# Side-chain substitutions in a minibinder against FliS

Target, the flagellar export chaperone FliS from Gammaproteobacteria: MFTDDNPLTAYQHNAGAARIASASPQQLVVILLDHLLDELDCIESHIATRQLNSKGDSISKCLEILHVLDASLDIQNGGALAENLHQLYDFCCRRLLDANLRNQVAPLAEVRRVIIPLKEGWEGTRG

Starting binder, a 72-residue minibinder: MSEREREIVRRFVEALRRSVDVVAARVGGEQADELYRPLEEIERMLYRDIDIFARAPGASADGVRRGLLLIL

In silico complex, binder last:
């Protein structure tokens, strides 16, 4: 069972009660990736409507999700797989910051293209 | 590692490669090589039927899932 200092467990506790409290670790990752994809849509809308404060808030939420995912990686024992995932999350963070700086949607599409296959991969491990 | 567990890991690694391809196309050059190096190591381990989680023989499907979660 995961302990209180696991970043996924901490996020699960903070994000809400019913759905998240019952989620397995694999389900929690999928939930986080879904939230990330939803928030990317929010950023795109805020850019289009020139709501810069709301855009910043949505960018921050995306970065928090990515930090939780990255902090949950066991780099010491996860080997090449954890190394790849870290690099993917880092790329997504850099693209989000660029989208925020330049108010452009193209980097958001790049993030989606990284995140969607990862979500599909995790969904496939459910058997 | 069982054939079912191997298929689960293979499917995940195929998904991972799709994401790596996106990043590699953007960054190019040496950075792309650095992304592919660990991915190709994983793929070689799967080809040689080596347990990528360094676990004892006899791992179950739940064991594979827990192993993947150790890196999350």
């Amino acid at each position: 069972m995961f302990t209180d200092d696991n970043p996924l467990t901490a996020y699960q506790h903070n994000a809400g009660a019913a759905r998240i409290a019952s989620a397995s670790p694999q389900q929690l990752v999928v939930i986080l990736l879904d939230h990330l994809l939803d928030e990317l849509d929010c950023i795109e809308s805020h850019i289009a409507t020139r709501q810069l404060n709301s855009k910043g808030d949505s960018i921050s939420k995306c970065l928090e999700i990515l930090h939780v995912l990255d902090a949950s990686l066991d780099i010491q024992n996860g080997g090449a797989l954890a190394e790849n995932l870290h690099q993917l999350y880092d790329f997504c963070c850099r693209r989000l910051l660029d989208a925020n700086l330049r108010n452009q949607v193209a980097p958001l599409a790049e993030v989606r293209r990284v995140i969607i296959p990862l979500k599909e991969g995790w969904e496939g491990t459910r058997g | 590692m069982s054939e079912r567990e191997r298929e689960i890991v293979r499917r995940f690694v195929e998904a991972l490669r799709r994401s790596v391809d996106v990043v590699a196309a953007r960054v190019g050059g040496e950075q792309a090589d650095e992304l592919y190096r660990p991915l190709e190591e994983i793929e070689r381990m799967l080809y040689r039927d080596i347990d990528i989680f360094a676990r004892a023989p006899g791992a179950s499907a739940d064991g594979v899932r827990r192993g993947l979660l150790l890196i999350l």

The site on FliS was mostly helical. Binder helix 1 lay along target Leu88, Phe91 and the stretch from Glu110 to Thr125. Helix 2 covered target Ala80 to Gln87, helix 3 touched target Leu81, and the binder's C-terminal end reached target Pro25, Asp74 and Trp122.

All structures and binding outcomes here were predicted by computation, and none was measured. Each variant was built on the running best, initially the starting binder, and compared with it.

## 1. V23E+L35G+R65E

V23E+L35G+R65E scored far below the running best. Binder Val23 had rested against target Leu88 and Phe91, Leu35 against Gln87, and Arg65 had hydrogen-bonded to the Thr125 backbone. The variant could not be placed reliably. Charge on a hydrophobic patch was a plausible cause, though no substitution was isolated.

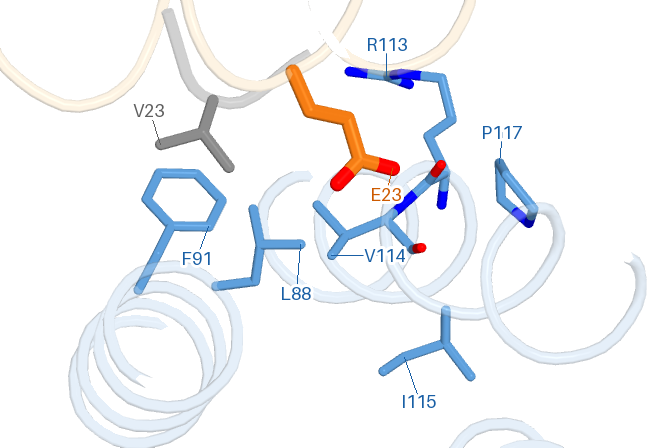
V23E laid onto the earlier pose near target Leu88 and Phe91, with the old side chain gray, the new one orange and target residues blue. Throughout, dashed lines are the polar contacts of just the one model drawn; the text counts only contacts that most of the models share.

## 2. L16Y

The calculation strongly disfavored L16Y. Binder Leu16 had touched target Asn84; tyrosine hydrogen-bonded to it and reached target Leu81 and Leu85. However, binder Ser19 lost target Leu88, and binder Leu39 lost its backbone hydrogen bond to Asn84. The ring may have made its contacts at its neighbors' expense.

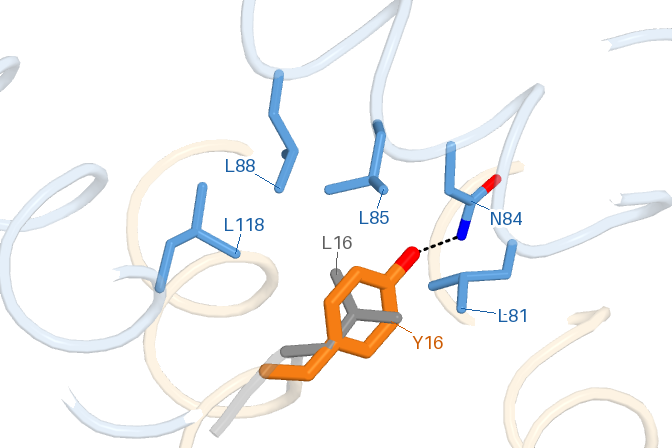
L16Y beside target Leu81, Asn84 and Leu85.

## 3. S19N

S19N scored far below the running best. Binder Ser19 had nestled among target Leu88, Val114 and Leu118, hydrogen-bonding to the Val114 backbone. Asparagine gave no dependable pose. Its amide can also form hydrogen bonds, but probably needed more room.

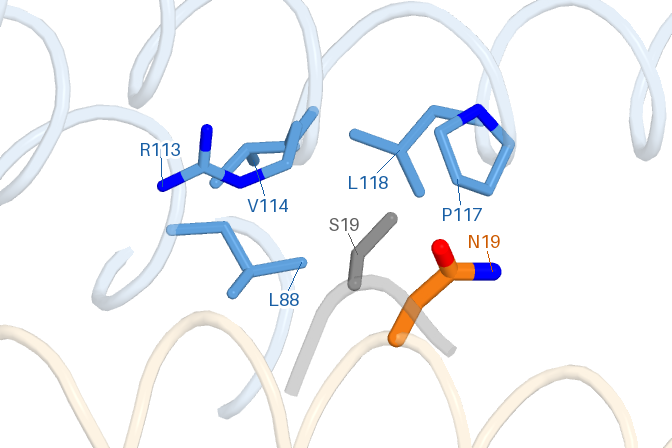
S19N laid onto the earlier pose near target Leu88, Val114 and Leu118.

## 4. L16I+L39F+I42V

L16I+L39F+I42V was heavily disfavored. Binder Ile16 contacted target Leu81 and Leu85 instead of Asn84, while Phe39 touched Asn84 without the former backbone hydrogen bond. The shorter Val42 let go of target Ala80 and Leu81, and binder Val27 lost target Phe91. Any of these changes could have contributed.

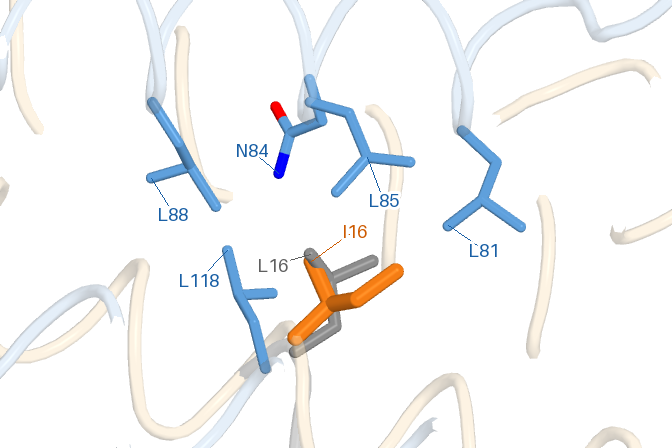
L16I beside target Leu81, Asn84 and Leu85.

## 5. A15W

With A15W, the design scored far lower. Ala15, in binder helix 1, had only grazed target Pro117 and Gly121, and the variant's placement was uncertain. The helices probably passed too closely here to admit an indole ring.

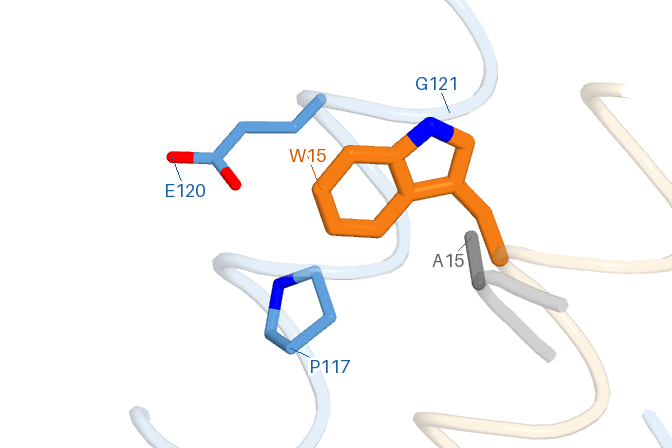
A15W near target Pro117, Glu120 and Gly121.

## 6. L16V+S19I+V27E

The calculation sharply disfavored L16V+S19I+V27E, and no trustworthy pose emerged. Isoleucine removed the binder hydroxyl that had bonded to target Val114, valine shortened the side chain beside target Asn84, and glutamate put charge where Val27 had met target Phe91. Their effects could not be separated.

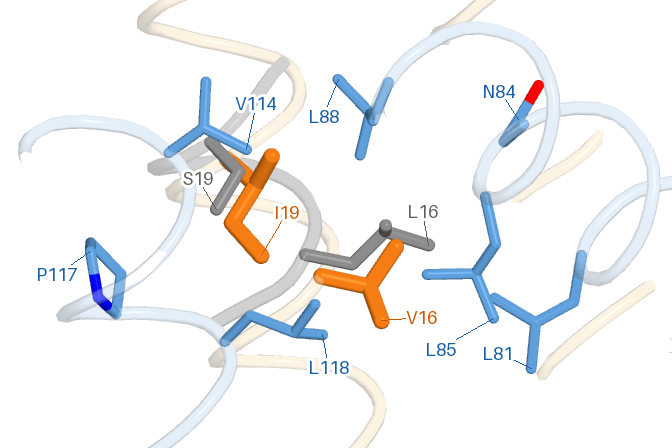
S19I and L16V near target Asn84, Leu88 and Val114.

## 7. S19M

S19M scored far below the running best and could not be positioned with confidence. Methionine might seem suited to target Leu88, Val114 and Leu118, yet like asparagine it fared poorly. This suggested that binder position 19 needed serine's small size, its hydroxyl, or both.

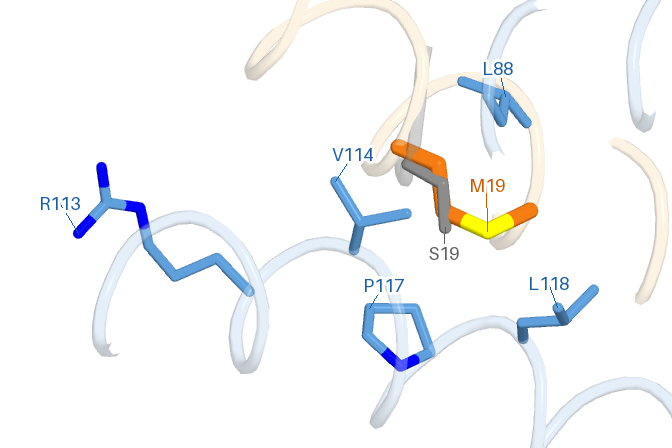
S19M among target Leu88, Val114 and Leu118.

## 8. R65S

R65S scored about level with the running best and was not kept. In binder helix 4, serine gave up arginine's hydrogen bond to the target Thr125 backbone and merely brushed Gln26. New contacts from binder Leu68 to target Thr125 and binder Leu72 to target Pro25 perhaps compensated.

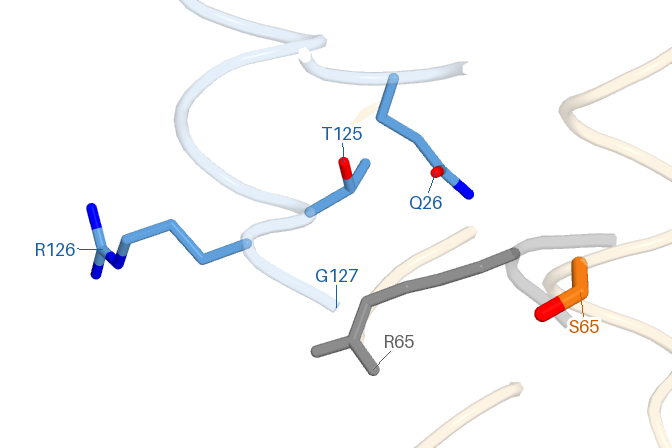
R65S near target Gln26 and Thr125.

## 9. R4A+R18E+V23E

R4A+R18E+V23E was strongly disfavored, with no reliable placement. Binder Arg4 had scarcely reached target Gly127, but Arg18 had formed a salt bridge with target Glu120, which glutamate would be expected to repel. V23E again put charge by target Leu88 and Phe91, so there were at least two plausible causes.

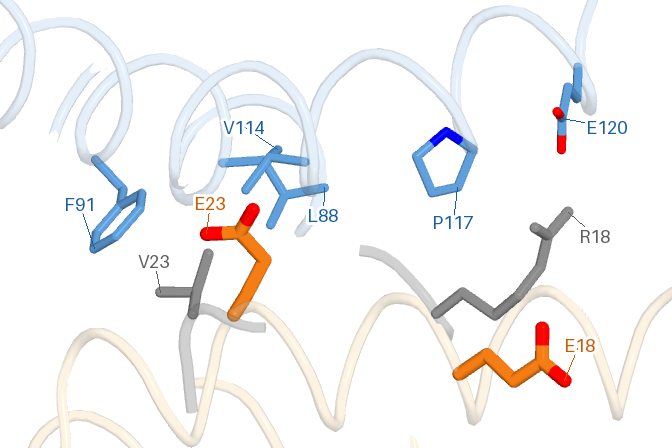
V23E and R18E laid onto the earlier pose near target Leu88, Phe91 and Glu120.

## 10. R18Y+S19N+I42V

R18Y+S19N+I42V scored far lower, and its pose was unresolved. Tyrosine could not reproduce binder Arg18's salt bridge to target Glu120, and valine offered less reach toward target Ala80 and Leu81. S19N had been damaging alone and may have sufficed here.

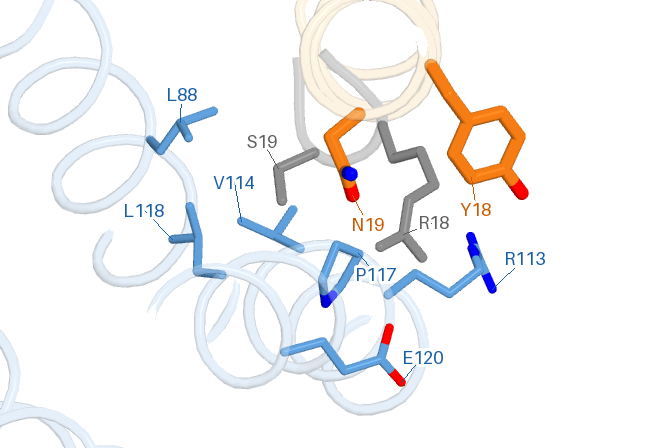
S19N and R18Y laid onto the earlier pose near target Val114, Pro117 and Glu120.

## 11. E34D

The calculation was indifferent to E34D, so Glu34 stayed. Both acids, in binder helix 2, only skimmed target Gln87, consistent with a peripheral position that tolerated shortening.

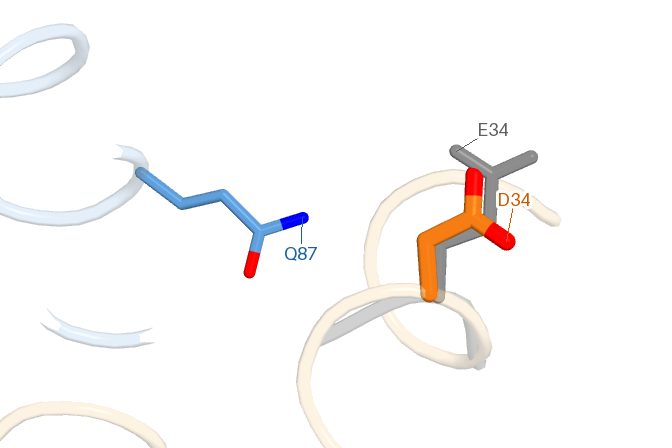
E34D beside target Gln87.

## 12. V22E+V27Y+L39T

V22E+V27Y+L39T scored far below the running best. Binder Val22 had lain against target Arg113 and Val114, Val27 against Phe91, and the Leu39 backbone had bonded to Asn84. Replacing these aliphatic side chains may have disturbed packing, but without a credible pose the cause remained open.

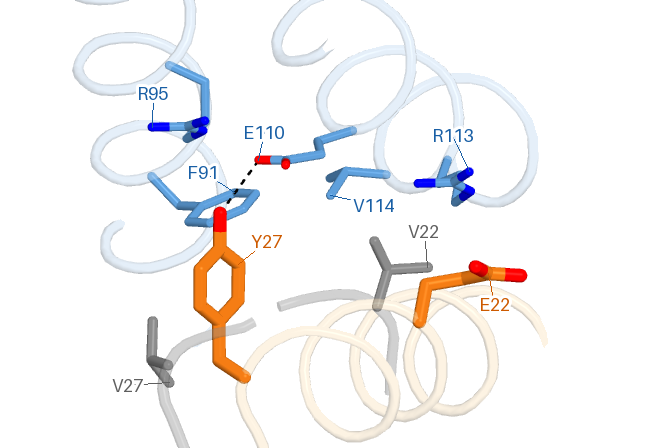
V22E and V27Y near target Phe91, Arg113 and Val114.

## 13. I71L

I71L was neither favored nor disfavored, and was not carried forward. Binder Ile71 had contacted target Gly78, Leu81, Ala82 and Leu85; in a shifted pose, leucine retained only Leu81. The contacts did not explain why this cost so little.

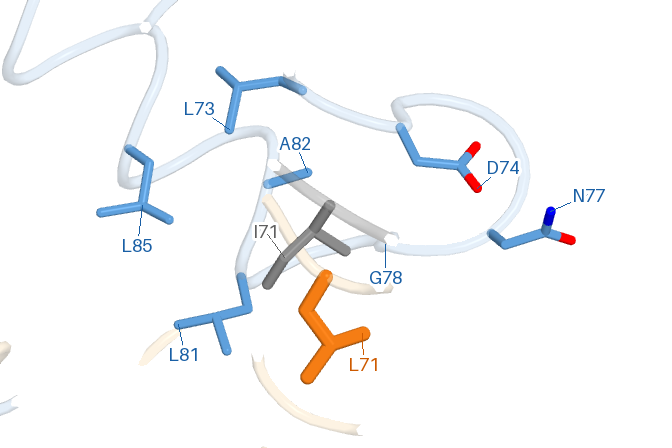
I71L near target Gly78, Leu81, Ala82 and Leu85.

## 14. V64L

V64L scored above the running best and replaced it. Val64, in binder helix 4, had lacked a persistent target contact. The pose shifted, and leucine settled against target Pro25, Leu28, Val29 and Ser72, a largely hydrophobic patch that probably suited its longer reach.

Binder Glu41 and Phe53 gained target Ala80 and Trp122, respectively, and the binder Glu34 backbone bonded to target Gln87. Meanwhile binder Leu68 left target Trp122, and Leu69 left Pro25 and Gln26. The benefit may therefore have reflected the whole rearrangement.

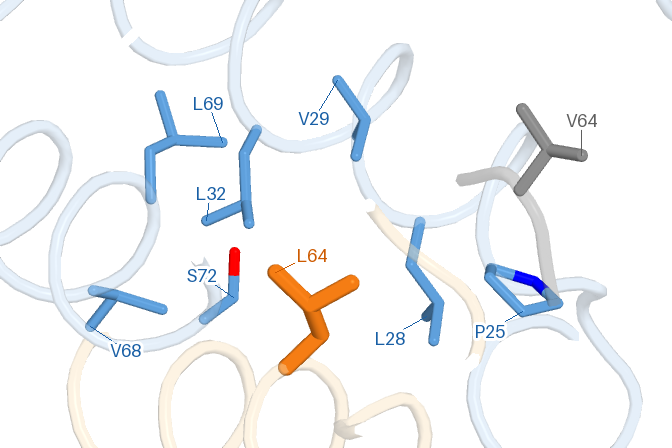
V64L, with the old binder laid onto the new pose, near target Pro25, Leu28, Val29 and Ser72.

## 15. E41K+I42K+S60F

Added to the V64L design, E41K+I42K+S60F was disfavored. Binder Lys41 still touched target Ala80, but Lys42 lost isoleucine's contacts with Ala80 and Leu81. In a binder loop, Phe60 leaned on target Asp74, sacrificing serine's hydrogen bond to the target Ser72 backbone. Either loss could have mattered.

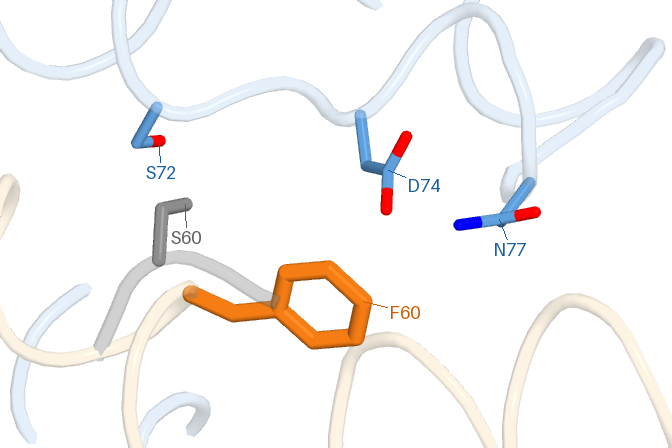
S60F near target Ser72, Asp74 and Asn77.

## 16. P38Q+I52V+L70E

The calculation favored P38Q+I52V+L70E, and all three joined V64L in the running best. Gln38, in binder helix 2, hydrogen-bonded to target Asn84 and Gln87, which proline's side chain could not do. Binder Val52 sat against target Leu81, which isoleucine had only grazed, while position 70 had no stable target contact before or after. Binder Ser19 also gained a bond to the target Leu118 backbone. Glutamine's polar pairing was an attractive explanation, but was never tested alone.

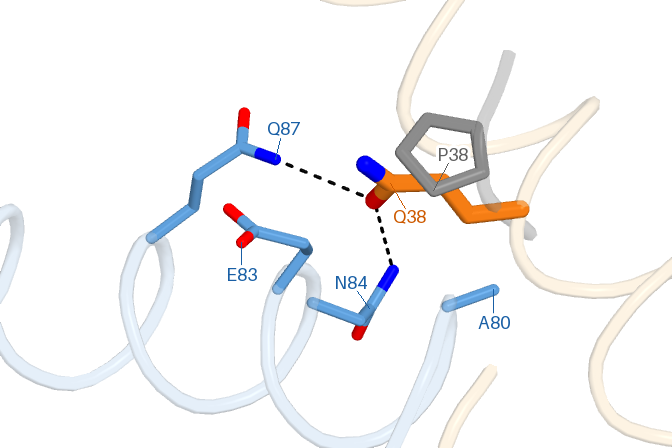
P38Q beside target Ala80, Asn84 and Gln87.

## 17. M45E

M45E scored higher and became the running best. In binder helix 2, glutamate preserved methionine's contacts with target Gly79 and Ala80 and added a hydrogen bond to the Ala80 backbone. Ala80 began a target helix, where exposed backbone NH groups likely welcomed a carboxylate.

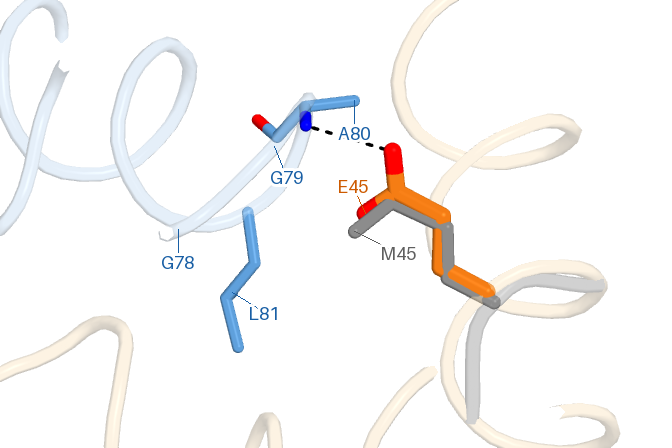
M45E beside target Gly79 and Ala80.

## 18. F12L

F12L scored below the running best. Binder Phe12 had spanned target Leu81, Gly121 and Trp122, whereas leucine touched Gly121 and Thr125. Binder Ser19 also lost its bond to target Leu118. The broad aromatic ring apparently filled this space better.

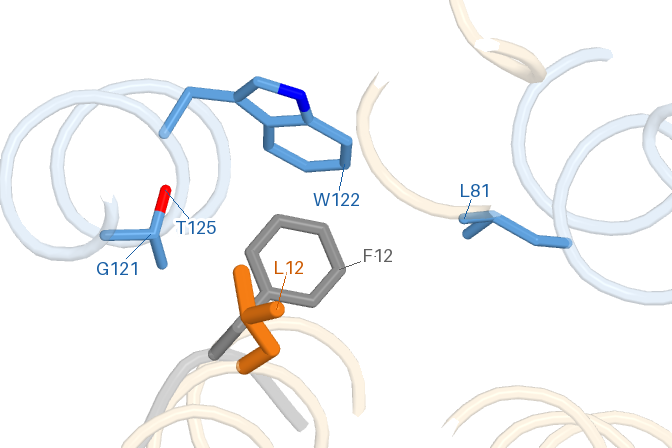
F12L among target Leu81, Gly121, Trp122 and Thr125.

## 19. A56L

A56L was disfavored by the calculation. Ala56, in binder helix 3, had fitted against target Gly78, Leu81 and Ala82 and made a backbone-to-backbone hydrogen bond with Asp74. Leucine reached target Leu73, Leu81, Leu85 and Trp122, but that bond disappeared, as did binder Glu45's packing against target Gly79 and Ala80. The extra bulk probably prevented a close approach.

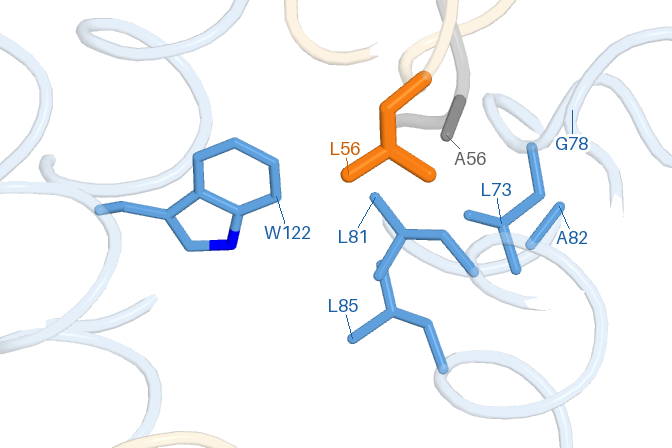
A56L among target Leu73, Leu81, Leu85 and Trp122.

## The resulting design and its lessons

The overall best was variant 17, carrying P38Q+M45E+I52V+V64L+L70E: MSEREREIVRRFVEALRRSVDVVAARVGGEQADELYRQLEEIERELYRDIDVFARAPGASADGLRRGLLEIL

It scored far above the starting binder, and its interface was predicted with confidence.

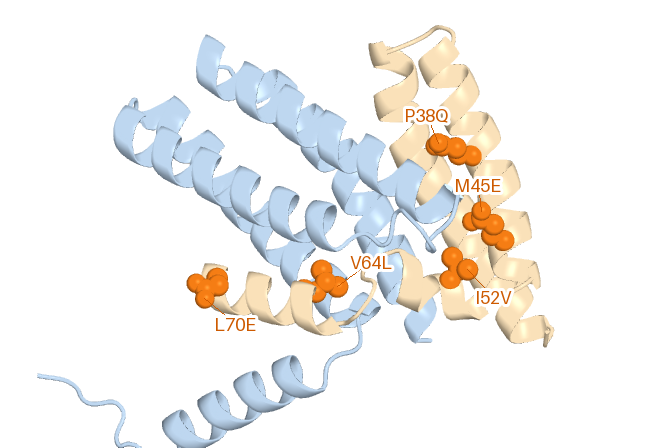
The final complex, with the target pale blue, the binder pale orange and side chains that differ from the start as orange spheres.

On binder helix 1, the predictions favored aromatic Phe12 against target Leu81 and Trp122, a small residue at 15, leucine over tyrosine at 16, and Ser19 bonding to the target backbone. Binder Val22 and Val23 supplied nonpolar packing, while Arg18 and Arg26 paired with target Glu120 and Glu110, though none of these four was tested alone.

On helices 2 and 3, the favored design combined hydrophobic Ile42 and Val52 at target Leu81 with polar partners nearby: Gln38 for target Asn84 and Gln87, and Glu45 for the target Ala80 backbone. On helix 4, the predictions preferred Leu64 against target Pro25, Leu28 and Val29. Binder Arg65 finished beside target Ile20 and Ala21, and Ile71 beside target Glu64, Ile65 and Val68, so their earlier tolerance of substitution may not apply in this pose.

The predictions argued against bulk at binder positions 15, 19 and 56 and, less directly, against charge at 22, 23, 27 and 42 or charge reversal at 18. New contacts alone were a poor guide: larger side chains at 16 and 56 touched more of FliS, yet existing hydrogen bonds were lost and both scored lower.